# Substitutions in a minibinder against pyroglutamyl-peptidase I

A tryptophan on a β-strand was the most distinctive residue of this site on pyroglutamyl-peptidase I. Around it lay proline-rich loops, several arginines and the hydrophobic end of the chain. The binder was a 63-residue miniprotein.

Target sequence: MRELNVVISGFDHYDGVDVNPAIEVPKAIAEQGLGPASSPDDPLDQVEVTIHVVSIPVSFAKAWPTLKETIEATRPDIVIATGLKHSARGVMLERCATNLMDTAKPDADNVTPRREPIDPDGPAAYWTRLPLRSILNDFADDSIPATLSSDAGTFVCNSLFYNLLNWTATQERVLGGFVSFPLVGPAHSSQNGLPLEQQIAAGRDVVREAVRYYLKPSSSDILIA

Starting binder: VRLSFDYRFIDAFEVEFEGKLYFVLQFKTPDGNLYEVFDENGRHVVSVYSDDSPDDVLEKVLR

All structures and outcomes here came from computational prediction, and none was tested experimentally. Each candidate was made from the best design so far, the incumbent, and compared with it. Residues numbered up to 63 belong to the binder, and higher numbers to the target.

## Phe23Ser/Leu25Phe

Phe23Ser/Leu25Phe was predicted to bind far more weakly. On the binder's second strand, Phe23 had rested against the target's Ile222, and Leu25 against Ala125 and the tryptophan, Trp127. The candidate could not be placed reliably on the target. Removing one ring may have left a hollow, or adding the other may have caused crowding, but the effects could not be separated.

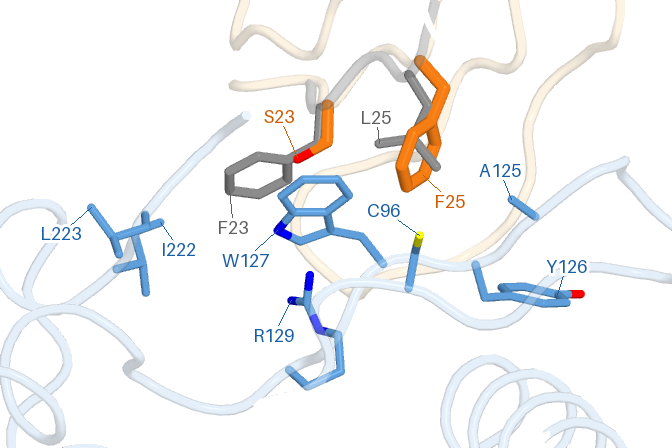
Phe23Ser/Leu25Phe near Ala125, Trp127 and Ile222, with old side chains in gray, new ones in orange and target residues in blue. These views use one predicted model apiece and draw its polar contacts as dashes; the text follows the consensus of the predictions, so the two can differ.

## Phe9Arg

Phe9Arg was predicted to be deleterious. Phe9, on the first strand, had lain against the target's Trp127, whereas arginine found no lasting partner. The binder's Phe5 also lost touch with Leu100, Arg115 and Glu116, although Leu3 reached Leu100. A flexible cation was probably a poor replacement for a ring so near the target's Arg95.

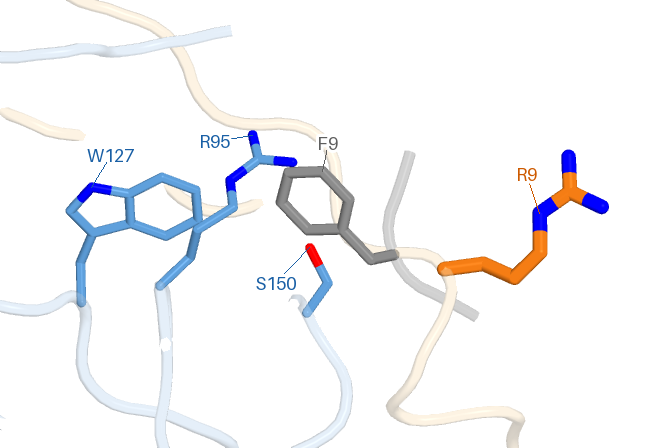
Phe9Arg with the target's Arg95, Trp127 and Ser150.

## Phe38Trp

Phe38Trp was predicted to impair binding severely. From the third strand, Phe38 had contacted the target's Pro123 and Tyr126, but with tryptophan no dependable binding mode emerged. Since both residues are aromatic, the likely problem was the indole's greater bulk.

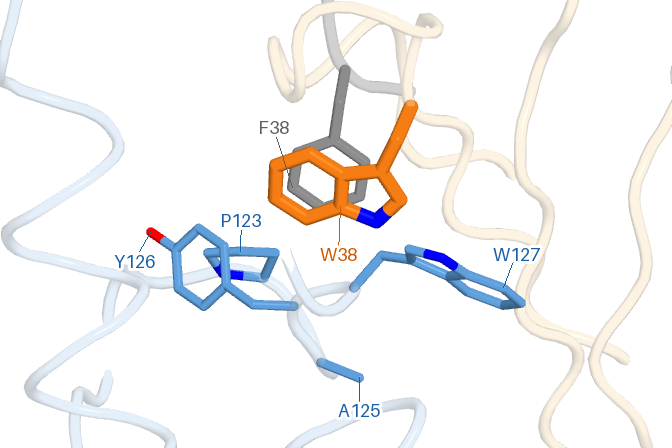
Phe38Trp beside the target's Pro123, Tyr126 and Trp127.

## Glu40Asp/His44Phe

Weaker binding was predicted for Glu40Asp/His44Phe, both in the loop after the third strand. The backbone of Glu40 had hydrogen-bonded to the target's Arg129, while Asp40 made no persistent contact. Phe44 simply took over the histidine's contact with Pro123. Elsewhere, Arg43 lost its bond to the Gln171 backbone and Glu36 gained one to that of Ala125. The loop may have been disturbed, though neither substitution could be blamed individually.

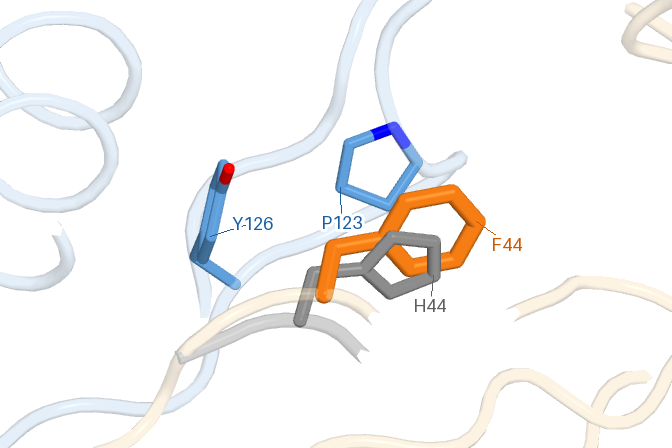
His44Phe with the target's Pro123 and Tyr126.

## Glu36Met

Glu36Met was predicted to be strongly deleterious. Glu36, on the third strand, had lain along the target's Pro123 and Ala124 and hydrogen-bonded to the Ala124 backbone. Methionine kept the packing and extended it to Ala125, but lost the bond. The binder shifted, giving up contacts through Leu3, Phe5 and His44 and bringing Arg43 near the similarly charged Arg129. The carboxylate had apparently helped hold it in register.

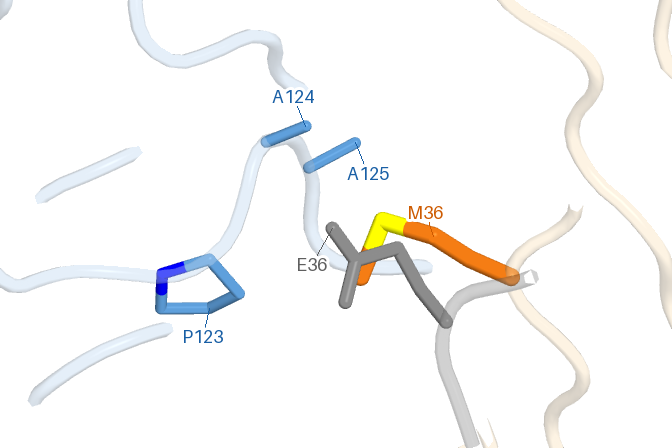
Glu36Met against the target's Pro123, Ala124 and Ala125.

## Ala12Ser

With Ala12Ser, the binder was predicted to bind more weakly. Serine preserved this first-strand position's contact with the target's Trp127 and added a hydrogen bond to Arg95, while Phe5 lost contact with Leu100 and Glu116. The local contacts did not explain the outcome, though the new bond may not have repaid the cost of taking a hydroxyl out of water.

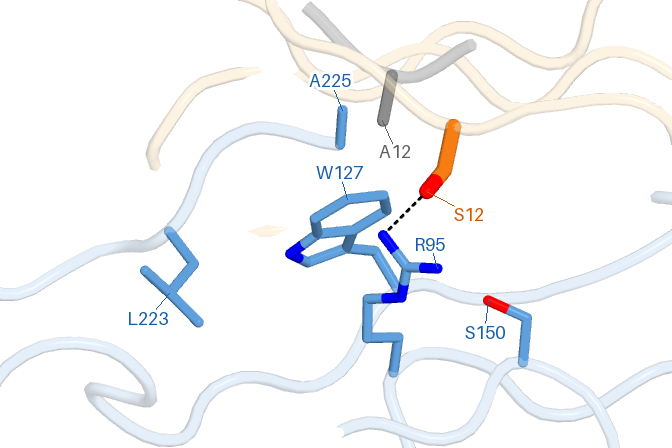
Ala12Ser among the target's Arg95, Trp127 and Ser150.

## Glu14Asp

Glu14Asp was predicted to be neutral. Neither acid engaged the target consistently from this first-strand position, so shortening the side chain while keeping its charge seemed to matter little in this setting. The starting design remained the incumbent.

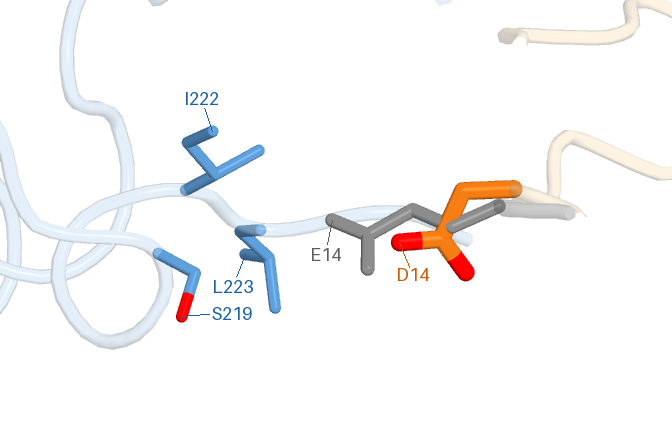
Glu14Asp near the target's Ser219, Ile222 and Leu223.

## Phe5Tyr

Phe5Tyr was predicted to improve binding, and the candidate became the incumbent. In the binder's N-terminal loop, Phe5 had contacted the target's Leu100, Arg115, Glu116 and Pro117. Tyrosine kept these partners except Glu116 and formed no new hydrogen bond, so the contacts left the gain unexplained. A ring with a polar tip may have suited this mixed polar and nonpolar surface.

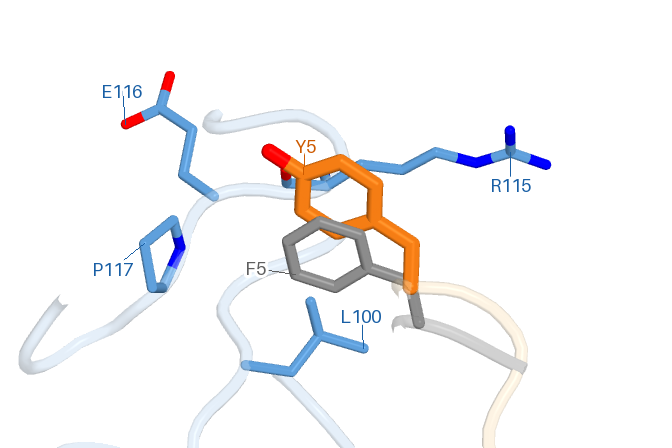
Phe5Tyr with the target's Leu100, Arg115, Glu116 and Pro117.

## Tyr5Asp

Tyr5Asp was predicted to impair binding. Aspartate kept none of the ring's contacts with the target's Leu100, Arg115 and Pro117, and formed no salt bridge with the arginine. Nearby Tyr7 lost its hydrogen bonds to the Asn99 and Ala124 backbones, despite new packing by Phe9 and Phe38 elsewhere. Position 5 appeared to need a broad ring, which perhaps also steadied the loop.

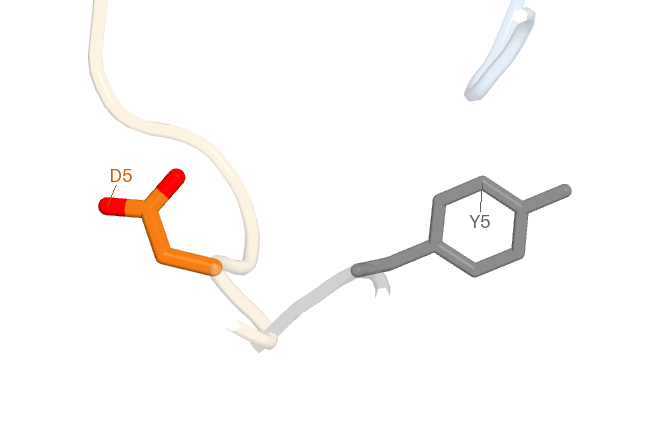
Tyr5Asp with the old binder laid onto the new pose, and no target residue close enough to be drawn.

## Leu25Ile

The prediction for Leu25Ile was weaker binding. Isoleucine still touched the target's Ala125 and Trp127, but exchanged Cys96 for Tyr126. Its strand neighbor Phe23 lost both Trp127 and Ile222, and Phe9 moved from Ser150 to Trp127. Branching closer to the backbone probably rearranged this hydrophobic cluster, even though side-chain volume was unchanged.

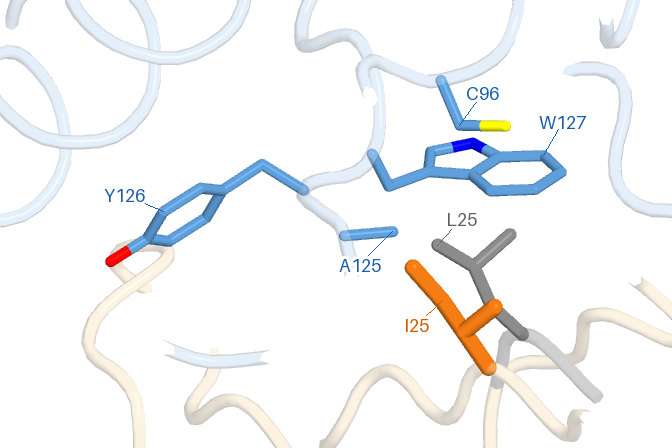
Leu25Ile with the target's Cys96, Ala125, Tyr126 and Trp127.

## Glu36Asp

Glu36Asp was predicted to be deleterious. Aspartate hydrogen-bonded to the target backbone at Ala124 and also Ala125, but lost the glutamate's packing against Pro123 and Ala124. Val1 and Phe27 lost contacts too, while Phe38 gained Pro123. Methionine had supplied packing without the bond, and aspartate the reverse, suggesting that this position needed both length and a polar end.

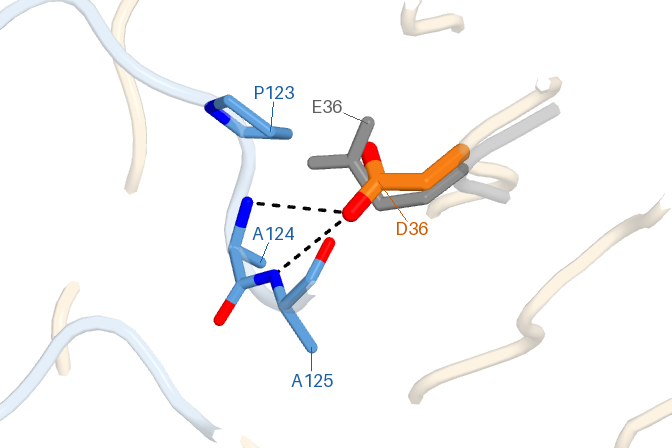
Glu36Asp beside the target's Pro123, Ala124 and Ala125.

## Ala12Glu

Ala12Glu was predicted to bind more tightly and was carried forward alongside Tyr5. Alanine had touched only the target's Trp127. Glutamate retained that contact, lay along Arg95, formed a salt bridge with it and hydrogen-bonded to Ser150. Elsewhere, Asp6 paired with Arg115 and Tyr5 bonded to the Pro120 backbone, while Val1, Tyr7 and Leu25 gave up some packing. Glutamate's reach and charge plausibly supplied what serine had lacked.

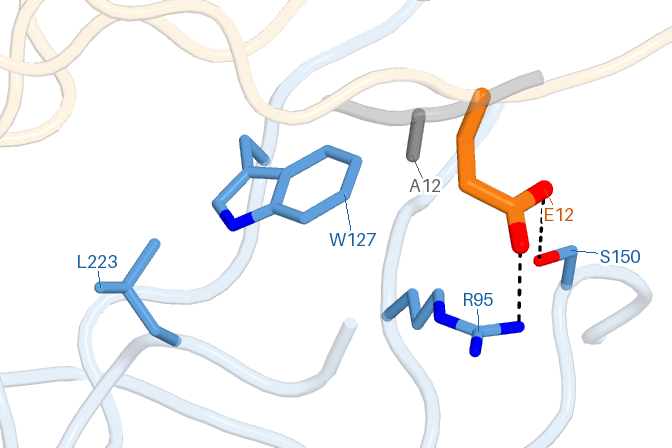
Ala12Glu among the target's Arg95, Trp127 and Ser150.

## Glu14Tyr/Arg43Met

Glu14Tyr/Arg43Met was predicted to impair binding greatly. In the current incumbent, Glu14 had come to lie against the target's Leu223 and Ile224, hydrogen-bonding to the Ile224 backbone. Arg43, in a loop, bonded to the Gln171 backbone, though it sat near the positive Arg129. The candidate had no trustworthy docked structure from which to read contacts. Losing either polar anchor, or adding the ring's bulk, could have been responsible.

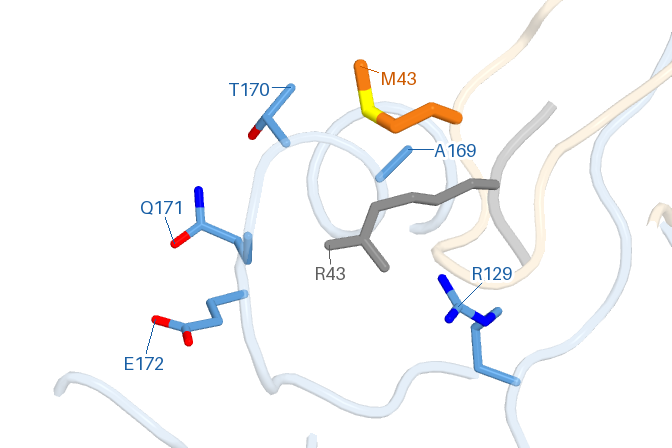
Arg43Met near the target's Arg129, Ala169 and Gln171.

## Tyr7Phe

Tyr7Phe was predicted to bind more weakly. From the N-terminal loop, Tyr7 had hydrogen-bonded to the target backbone at Asn99 and Ala124. Phenylalanine lost those bonds, although it stayed against Leu100 and Ala124, touched Asn99 and bonded to Arg115 through its own backbone. Phe9 and Glu12 also lost packing, while Asn41 and His44 gained contacts. The hydroxyl was the only chemical difference and had probably fastened the ring to the target's main chain.

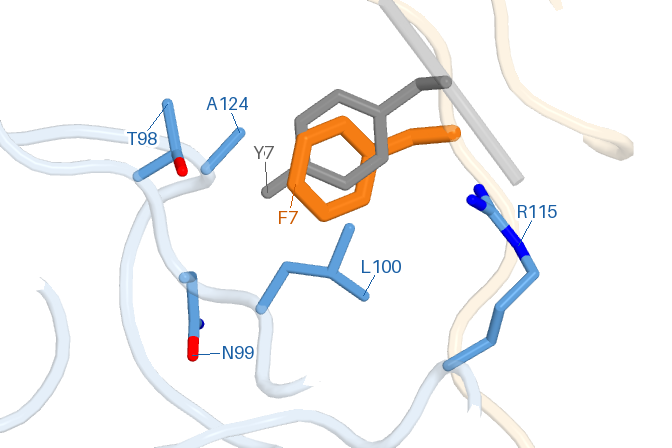
Tyr7Phe with the target's Asn99, Leu100, Arg115 and Ala124.

## Leu21Ile/Arg43Asn

Leu21Ile/Arg43Asn was predicted to be beneficial and replaced the incumbent. On the second strand, Ile21 kept the leucine's contact with the target's Leu223 but lost Ile222. Asn43 gave up the arginine's bond to the Gln171 backbone and hydrogen-bonded to Arg129 instead. Turning a charge repulsion into a hydrogen bond was a plausible source of the gain, but neither substitution was tried alone.

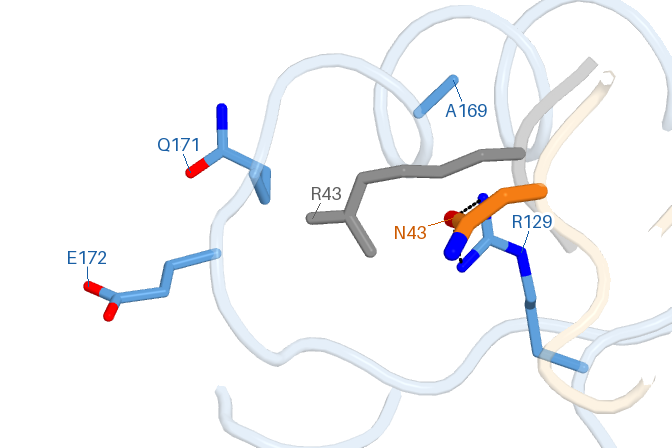
Arg43Asn near the target's Arg129, Ala169 and Gln171.

## The final design

The best design overall carried Phe5Tyr/Ala12Glu/Leu21Ile/Arg43Asn. It was predicted to bind far more tightly than the starting design, with a confidently modelled interface.

Final binder: VRLSYDYRFIDEFEVEFEGKIYFVLQFKTPDGNLYEVFDENGNHVVSVYSDDSPDDVLEKVLR

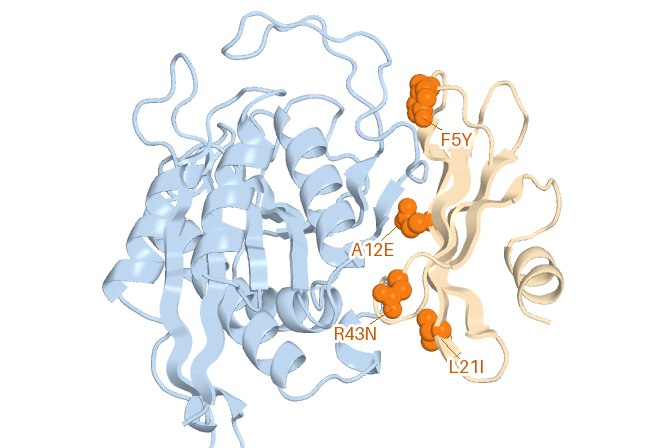
The final complex, with the target in pale blue, the binder in pale orange and side chains that differ from the start as orange spheres.

## What this target wanted from a binder

The predictions favored a closely fitted hydrophobic face over the target's Trp127 and its neighbors, built from the binder's Phe23, Leu25, Phe27 and Phe38, with Phe9 alongside. They also favored tyrosines in the N-terminal loop, with Tyr5 against Leu100 and Pro117 and Tyr7 bonding to the Asn99 and Ala124 backbones.

Around that face, the predictions favored long acidic side chains: Glu12 to reach Arg95 and Ser150, and Glu36 to pack and bond at Ala124. Glu14 bonded to the backbone at the target's C-terminus and Asp6 paired with Arg115. Near Arg129, a neutral polar residue at position 43 looked suitable, although it was tested only together with Ile21.

The predictions argued against a larger ring at position 38, β-branching at 25, replacing the rings at 5 and 9 with charged residues, serine at 12, removing the hydroxyl at 7, and a shorter or nonpolar side chain at 36.